# Design review: a minibinder for a phage tail assembly chaperone

The target was phage tail assembly chaperone protein E (also called 41 or 14), or one domain of it: MFKINQAPTFTRDVSIQIPDGEGFTEAELKTTFRAMPISEADGFDLSTGSGTLDFLKAVVVSFDNLVDDDDNPVPSTPEQISQELDKAYIRLGLVSGYFKGLHKGTLGN

The starting design was a 91-residue minibinder: QLQPGTAFLIALFTLLDALENEDSPEAKEARRKLLRILIKIGGRDHVSYTTYFKKDPEAQDVLRKADDAIDPDDPDAVEAFRIIKKILKKQ

In silico complex, binder last:
Amino acid sequence: MFKINQAPTFTRDVSIQIPDGEGFTEAELKTTFRAMPISEADGFDLSTGSGTLDFLKAVVVSFDNLVDDDDNPVPSTPEQISQELDKAYIRLGLVSGYFKGLHKGTLGN
Amino acid sequence: QLQPGTAFLIALFTLLDALENEDSPEAKEARRKLLRILIKIGGRDHVSYTTYFKKDPEAQDVLRKADDAIDPDDPDAVEAFRIIKKILKKQ
Repeated sequence: MFKINQAPTFTRDVSIQIPDGEGFTEAELKTTFRAMPISEADGFDLSTGSGTLDFLKAVVVSFDNLVDDDDNPVPSTPEQISQELDKAYIRLGLVSGYFKGLHKGTLGN
Repeated sequence: QLQPGTAFLIALFTLLDALENEDSPEAKEARRKLLRILIKIGGRDHVSYTTYFKKDPEAQDVLRKADDAIDPDDPDAVEAFRIIKKILKKQ
């Protein structure tokens, strides 16, 4: 039996480059994504910041390693996901992590 | 088949990885500047990555320095630059 409407998920430790003075601090954001068919992904304008935001809202299921300043776990609620996605440096890392985790050969090869 | 904007962004991610693997100060600086530009563009509504790199001299200079800093025998980086240059030449 093959279910034709499956939207499989995959989880990746996404590298986020957090601006820190003149440089960056790298942190890992463990993210569960919903795999999206390429034809559906083409409906998003990934050449813009707003298009990548809309895309990420559609494919991010959860952040699995969120902590506060005291290292206490923070739940991955829809509100928390929305707050993280407001940050351009997080969106950049997440788009990169999505395509690396989904398919290494997607770069026009 | 990827849309040009998506292919451009993926090619930039491939370039960032290639620069990270280089152990030279030139590659580290090019990577830092490229990341800064990408974060800046991503924080602005309605600004296209491709349009920004076509029009902004600093962004163009960063791409040129990145090209100079990567290993010319790295096939992924070479292909990434081929895609970047092809897309930027359109129009």

Binder helix 1 lay against the target's Leu46 and a helical face bearing Leu92, Val95, Phe99 and Lys100. Helix 2 reached from target strand residues Gln17 and Phe24 to Tyr89 and Arg91, while helix 3 met the target loop at Ser47. All structures and outcomes here were computed from models of the interface, not measured.

## Glutamine 3 to lysine, threonine 14 to tyrosine

The first mutant carried glutamine 3 to lysine and threonine 14 to tyrosine. Predicted affinity was about maintained. Binder Lys3 kept the contacts with target Asp42 and added a backbone hydrogen bond, but Tyr14 only grazed target His103, and binder Thr6 left target Phe99. The starting design remained the current lead.

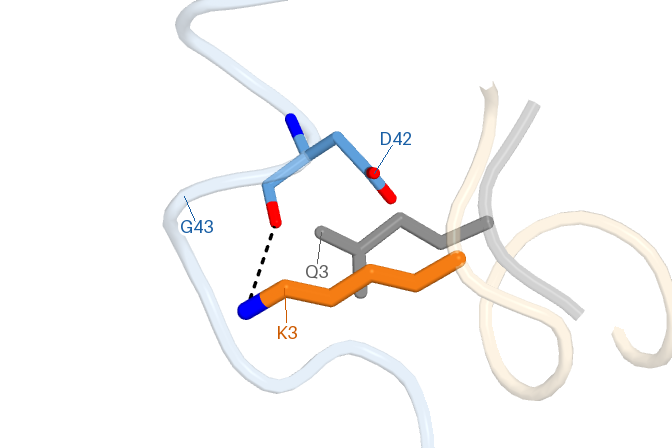
Glutamine 3 to lysine beside target Asp42 and Gly43, with the old side chain gray, the new one orange and target residues blue. Dashes in these pictures mark polar contacts in a single prediction; the text follows the consensus of the predictions, so the two can differ.

## Arginine 32 to alanine, leucine 35 to tyrosine

Against the current lead, arginine 32 to alanine with leucine 35 to tyrosine was predicted to make a far poorer binder. Alanine gave up a hydrogen bond to the backbone of target Glu22 and most contact with Phe24. Tyrosine kept leucine's partners and reached target Leu92, but either helix 2 substitution could have been costly.

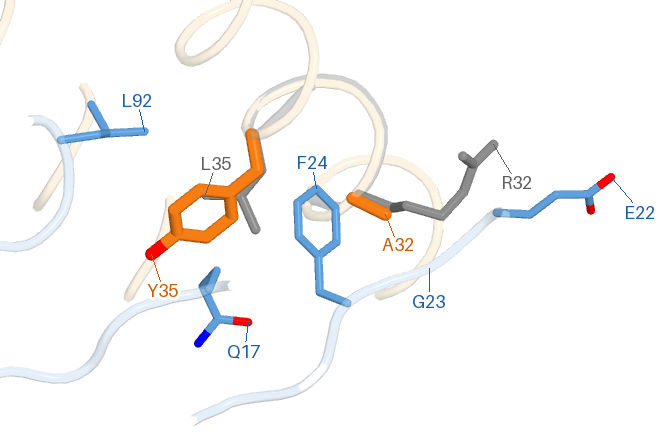
Arginine 32 to alanine and leucine 35 to tyrosine near target Gln17, Glu22, Phe24 and Leu92.

## Leucine 35 to threonine, leucine 38 to phenylalanine

For leucine 35 to threonine with leucine 38 to phenylalanine, the computed verdict was a large loss. Threonine kept target Phe24 but lost Gln17, while phenylalanine still rested on target Leu92. Threonine's short reach and poorer fit to helices may have hurt, as may phenylalanine's bulk.

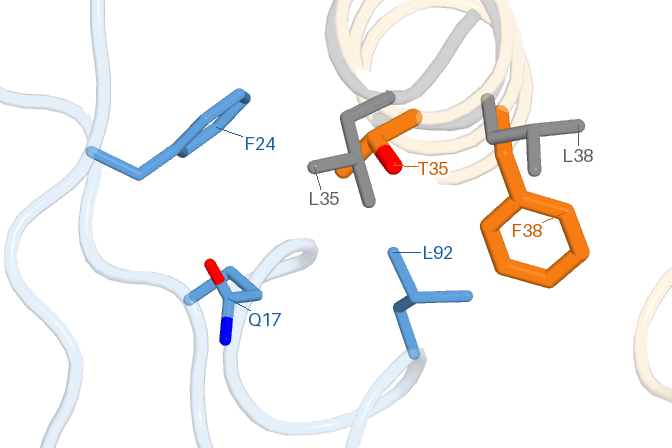
Leucine 35 to threonine and leucine 38 to phenylalanine with target Gln17, Phe24 and Leu92.

## Isoleucine 10 to valine, histidine 46 to tyrosine

Isoleucine 10 to valine with histidine 46 to tyrosine worsened modelled binding. Valine, one carbon smaller, still met target Phe99 from helix 1. Binder loop position 46 traded a glancing contact with target Ser50 for one with Thr48. The contacts did not explain the decline.

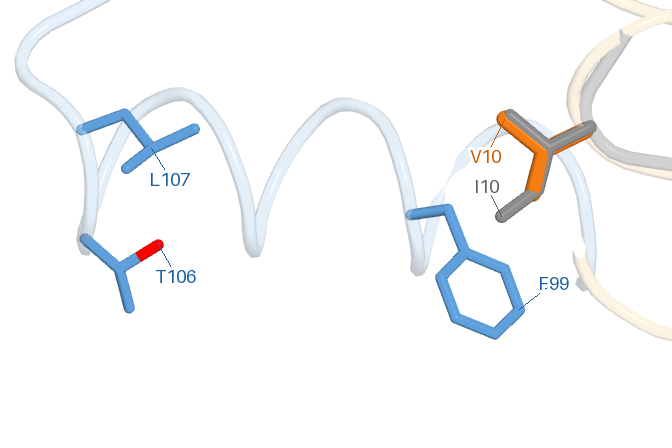
Isoleucine 10 to valine near target Phe99, Thr106 and Leu107.

## Leucine 9 to phenylalanine, isoleucine 39 to leucine

This mutant combined leucine 9 to phenylalanine with isoleucine 39 to leucine. Predicted affinity fell sharply. Both new side chains gained packing, including against target Leu92, yet binder Phe13 lost target Val95 and binder Thr6 lost target Phe99. Crowding around that hydrophobic patch may have displaced helix 1.

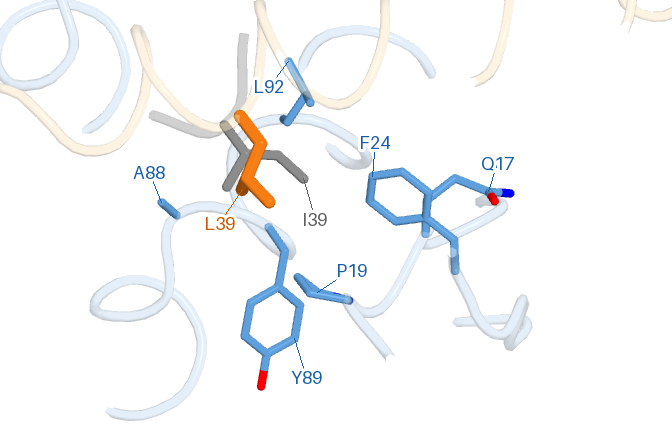
Isoleucine 39 to leucine among target Phe24, Ala88, Tyr89 and Leu92.

## Glutamate 20 to lysine, glycine 43 to aspartate

Against the current lead, glutamate 20 to lysine with glycine 43 to aspartate was predicted to make a better binder. Binder Glu20, on helix 1, had sat near the like-charged target Glu26, and lysine turned that repulsion into a salt bridge. Aspartate, on helix 2, settled against target Ala88. The charge reversal seemed the likelier cause, though it was not isolated. This mutant became the current lead.

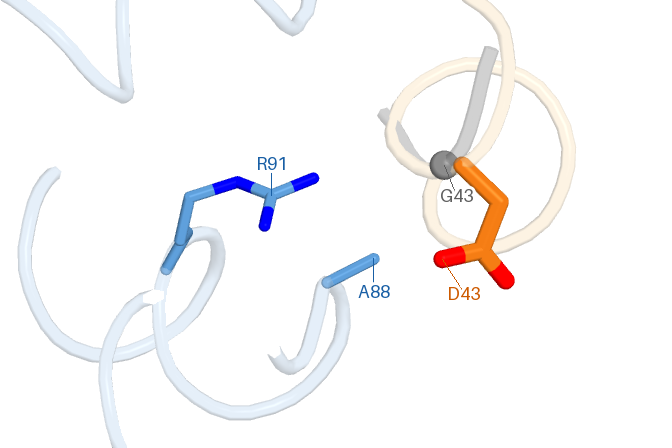
Glycine 43 to aspartate beside target Ala88 and Arg91.

## Isoleucine 10 to phenylalanine, leucine 35 to valine

For isoleucine 10 to phenylalanine with leucine 35 to valine, the computed verdict was a loss. The new ring kept contact with target Phe99, although binder Thr6 lost it. Valine, like threonine earlier, fell short of target Gln17, suggesting that short, branched side chains suited binder position 35 poorly.

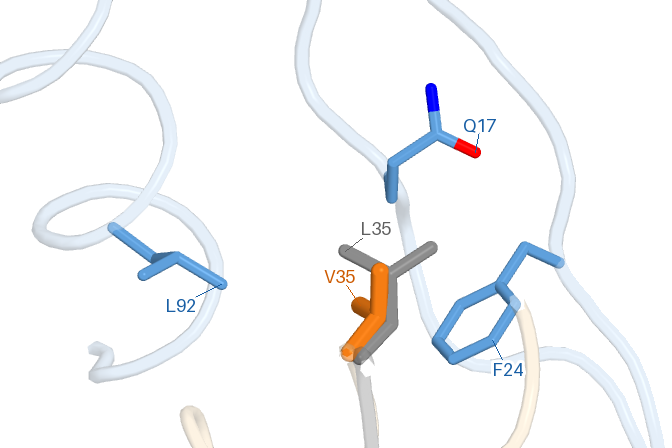
Leucine 35 to valine with target Gln17, Phe24 and Leu92.

## Arginine 32 to glutamate, threonine 51 to aspartate

Arginine 32 to glutamate with threonine 51 to aspartate left modelled binding about the same. Glutamate still lay against target Phe24, and binder Arg36 took over the hydrogen bond to the backbone of target Glu22, perhaps compensating. Position 51, on binder helix 3, made no lasting contact either way. Neither substitution was kept.

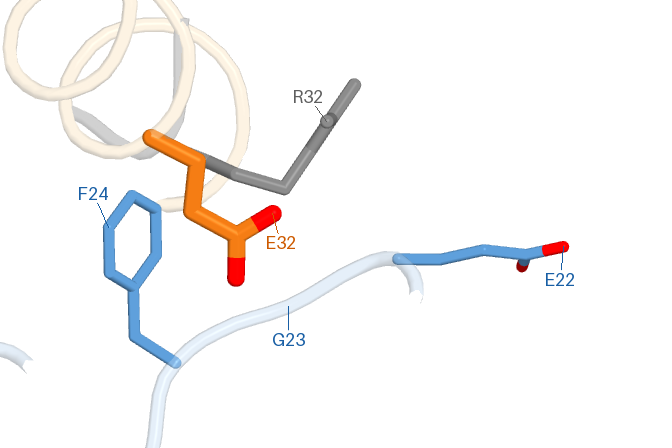
Arginine 32 to glutamate beside target Glu22, Gly23 and Phe24.

## Leucine 9 to tyrosine, arginine 32 to methionine

Next came leucine 9 to tyrosine with arginine 32 to methionine. Predicted affinity worsened greatly. Tyrosine pressed against target Leu46, Leu92 and Val95, where leucine had made only light contact with the target. Methionine lost arginine's hydrogen bond and firm contact with target Phe24. That loss, or a bulky polar ring in a hydrophobic patch, could have been responsible.

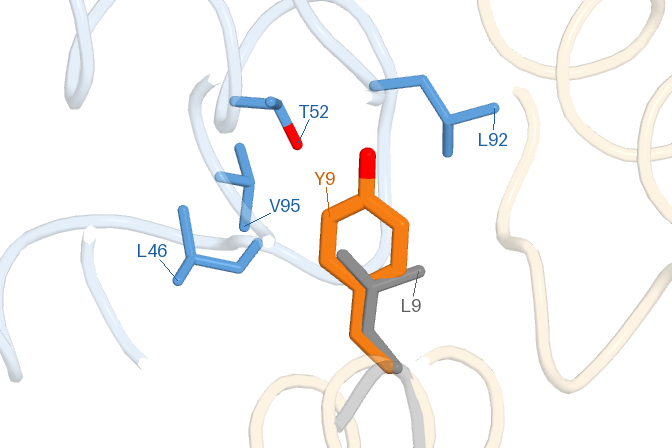
Leucine 9 to tyrosine among target Leu46, Thr52, Leu92 and Val95.

## Aspartate 17 to valine, isoleucine 39 to threonine

Against the current lead, aspartate 17 to valine with isoleucine 39 to threonine was predicted to bind far more weakly. Valine removed the salt bridge to target Lys100. The smaller, more polar threonine only brushed target Phe24 and Tyr89, and binder Arg36 also stopped packing against target Phe24. Both main helices thus lost contacts.

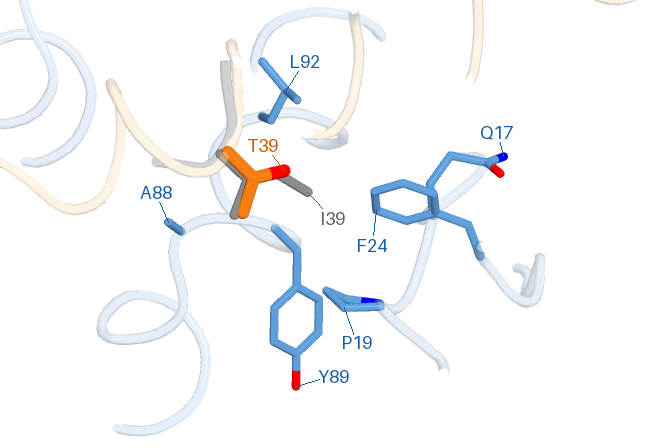
Isoleucine 39 to threonine among target Phe24, Ala88, Tyr89 and Leu92.

## Glutamine 3 to lysine, glycine 42 to tyrosine

For glutamine 3 to lysine with glycine 42 to tyrosine, the computed verdict was a loss. Tyrosine kept the backbone hydrogen bond to target Arg91 and added packing against Thr52, Ala88, Arg91, Leu92 and Val95. Since the lysine had appeared in a neutral mutant, suspicion fell on forcing a ring where helix 2 approached the target closely.

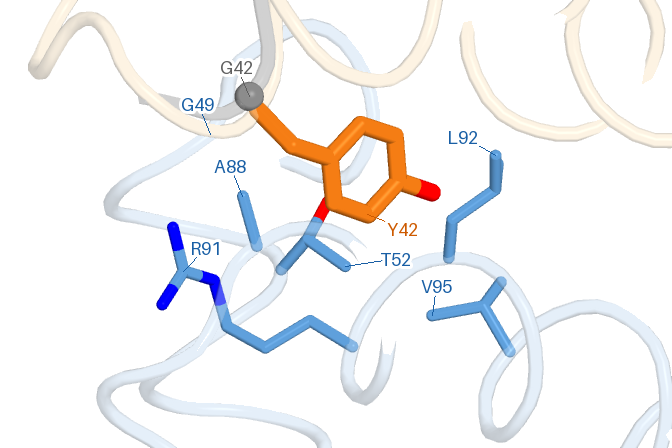
Glycine 42 to tyrosine among target Thr52, Ala88, Arg91, Leu92 and Val95.

## Leucine 2 to glutamate, leucine 35 to lysine

Leucine 2 to glutamate with leucine 35 to lysine weakened modelled binding. Binder position 2 had no stable partner before or after. Lysine retained leucine's packing and hydrogen-bonded to target Gln17, but the bridge from binder Lys20 to target Glu26 disappeared. The new bond may not have repaid the cost of partly burying a charge.

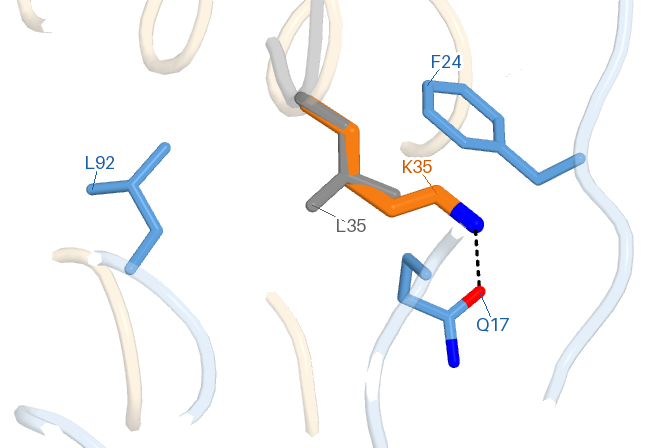
Leucine 35 to lysine with target Gln17, Phe24 and Leu92.

## Isoleucine 39 to glutamine, aspartate 43 to threonine

This mutant paired isoleucine 39 to glutamine with aspartate 43 to threonine. Predicted affinity declined. Glutamine stayed against target Phe24 and Tyr89 and bonded to the backbone of target Gln17, while threonine preserved contact with target Ala88. An amide probably suited those aromatic neighbours less well than isoleucine had.

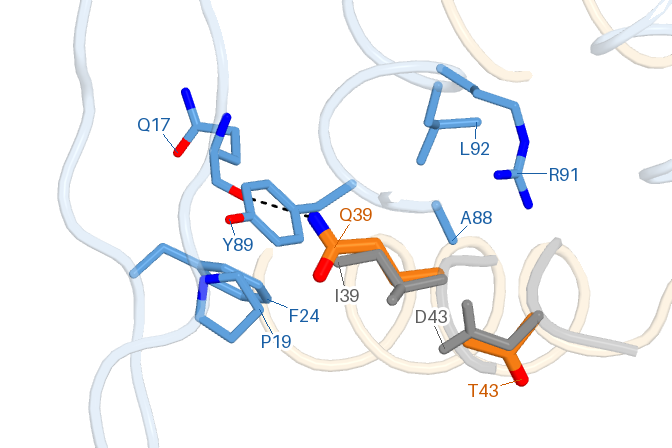
Isoleucine 39 to glutamine and aspartate 43 to threonine near target Gln17, Phe24, Ala88 and Tyr89.

## Isoleucine 10 to leucine, aspartate 45 to glycine

Against the current lead, isoleucine 10 to leucine with aspartate 45 to glycine was predicted to bind better. Leucine kept target Phe99. In the binder loop, Asp45 had lacked a steady partner, whereas glycine formed backbone hydrogen bonds with target Gly49 and Ser50. Its conformational freedom plausibly allowed that approach, though leucine may also have helped. Both substitutions entered the current lead.

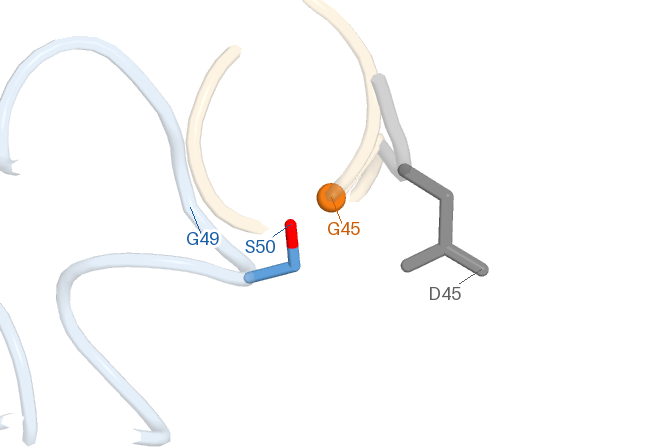
Aspartate 45 to glycine beside target Gly49 and Ser50.

## Leucine 10 to methionine, arginine 31 to serine

For leucine 10 to methionine with arginine 31 to serine, the computed verdict was neutral. Methionine offered target Phe99 a similar hydrophobic surface, and serine gave up only a faint contact with target Gln17. Binder Thr6 regained target Phe99, while binder Arg32 lost its bond to the target backbone. The current lead stood.

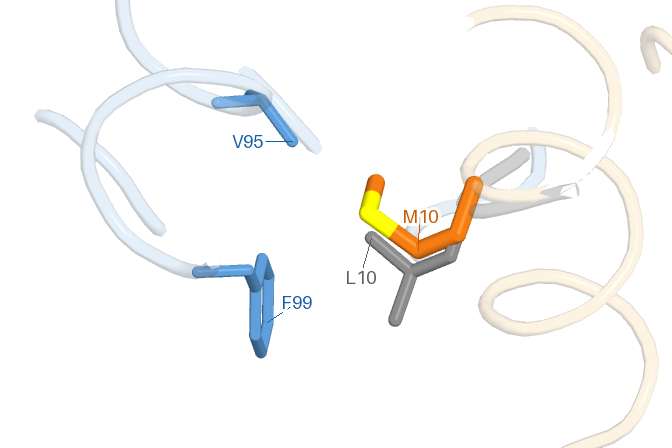
Leucine 10 to methionine beside target Val95 and Phe99.

## Phenylalanine 13 to asparagine, leucine 35 to lysine

Phenylalanine 13 to asparagine with leucine 35 to lysine worsened modelled binding. The helix 1 ring had covered target Leu92, Val95 and Ser96, whereas asparagine reached only Ser96. Lysine again bonded to target Gln17. It had already featured in a losing mutant, so the missing ring could not take sole blame.

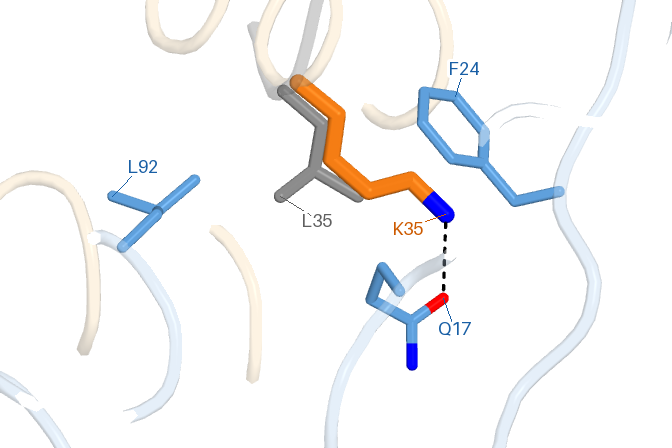
Leucine 35 to lysine near target Gln17, Phe24 and Leu92.

## Arginine 32 to leucine, serine 48 to tryptophan

Arginine 32 to leucine was combined with serine 48 to tryptophan. Predicted affinity dropped steeply. Leucine lay against target Gly23 and Phe24 but forfeited the hydrogen bond and salt bridge that arginine made with target Glu22 in this lead. Tryptophan, in the binder loop, gained packing against target Thr48. Lost polar contacts and added bulk were both plausible causes.

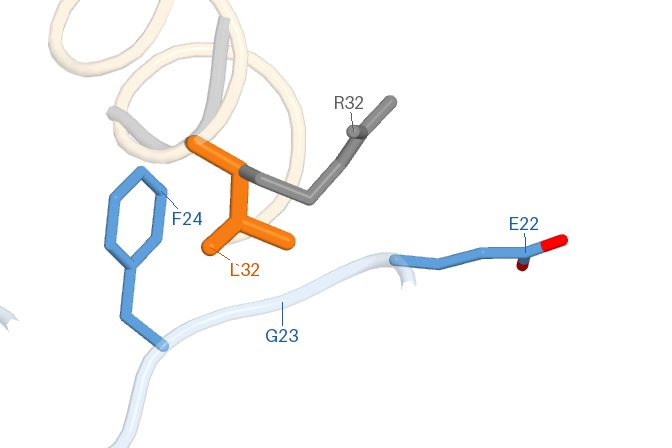
Arginine 32 to leucine beside target Glu22, Gly23 and Phe24.

## Threonine 6 to asparagine, threonine 51 to aspartate

Against the current lead, threonine 6 to asparagine with threonine 51 to aspartate was predicted to make a stronger binder. Asparagine kept target Leu46 and hydrogen-bonded to the target's Asp42 side chain and the backbone of Asp42, Phe44 and Leu46. An amide both donates and accepts such bonds, which suits an exposed loop. Binder Leu2 also settled onto target Ile38 and Asp42. With binder Asp51 making no steady contact, asparagine was the likelier contributor. Both substitutions were carried forward.

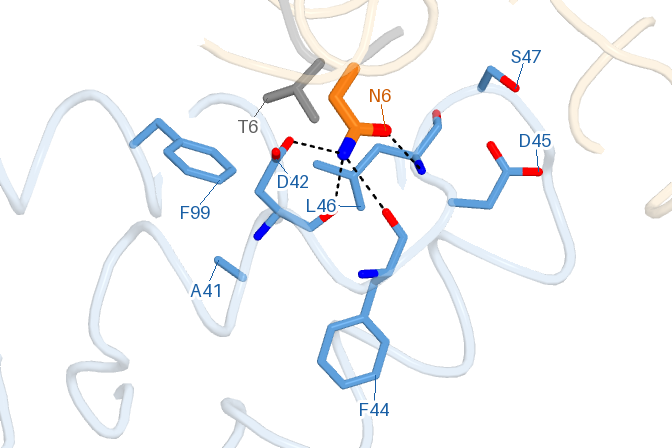
Threonine 6 to asparagine beside target Asp42, Phe44 and Leu46.

## Phenylalanine 13 to arginine, serine 48 to aspartate

For phenylalanine 13 to arginine with serine 48 to aspartate, the computed verdict was a large loss. Arginine surrendered the packing against target Leu92 and Val95. Aspartate bonded to target Ser47 but brought a like charge near target Asp45, and binder Asn6 and Ile39 lost contacts too. Poorer hydrophobic coverage and repulsion probably combined, and the mutant was dropped.

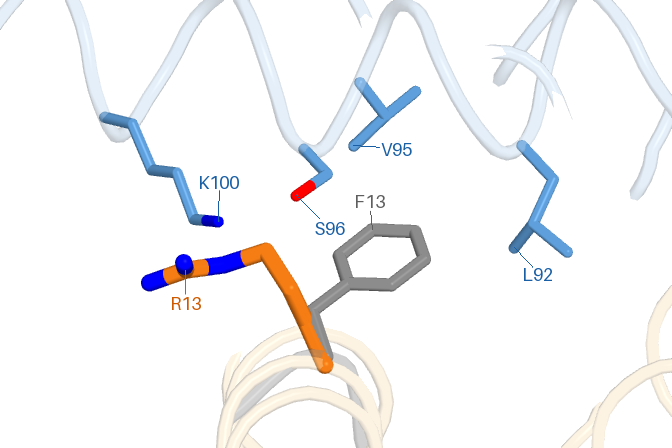
Phenylalanine 13 to arginine among target Leu92, Val95, Ser96 and Lys100.

## The resulting design

The best design overall was: QLQPGNAFLLALFTLLDALKNEDSPEAKEARRKLLRILIKIGDRGHVSYTDYFKKDPEAQDVLRKADDAIDPDDPDAVEAFRIIKKILKKQ

It carried threonine 6 to asparagine, isoleucine 10 to leucine, glutamate 20 to lysine, glycine 43 to aspartate, aspartate 45 to glycine and threonine 51 to aspartate. It was predicted to bind far better than the start, with a confidently modelled interface.

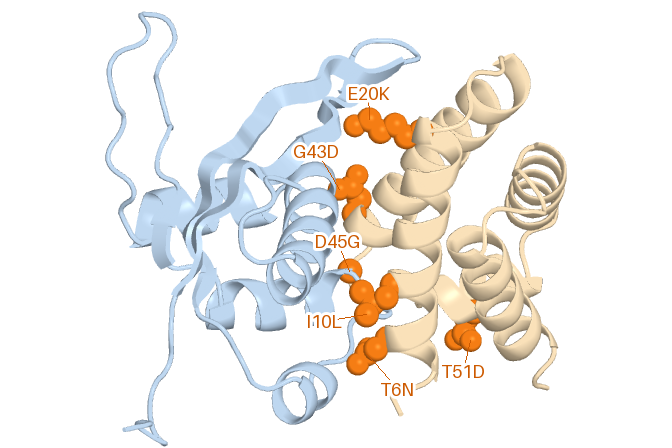
The whole final complex, with the target pale blue, the binder pale orange and side chains that differ from the start as orange spheres.

## What this target wants from a binder

The predictions favored a closely fitted hydrophobic core. Binder Phe13 covered target Leu92 and Val95, and leucine or methionine at binder position 10 met target Phe99. On helix 2, Leu35, Leu38 and Ile39 spanned target Gln17, Phe24, Tyr89 and Leu92, while binder Gly42 bonded through its backbone to target Arg91.

Around that core, they favored complementary charges, with binder Asp17 facing target Lys100 and binder Lys20 facing target Glu26. They also favored hydrogen bonds to the target backbone, from an amide at binder position 6 and the main chain of binder Gly45, alongside the one retained at Tyr49. Binder position 32 fared best with a long polar side chain, arginine or glutamate, against target Phe24.

Because substitutions came in pairs, the warnings remain inferences. The predictions disfavored aromatic rings at binder positions 9 and 42, polar replacements for Phe13, every tested replacement of Leu35 or Ile39, and acidic side chains close to target Glu26 or Asp45. Extra contacts in the core repeatedly accompanied weaker predicted binding, whereas each gain came with new polar contacts at its rim.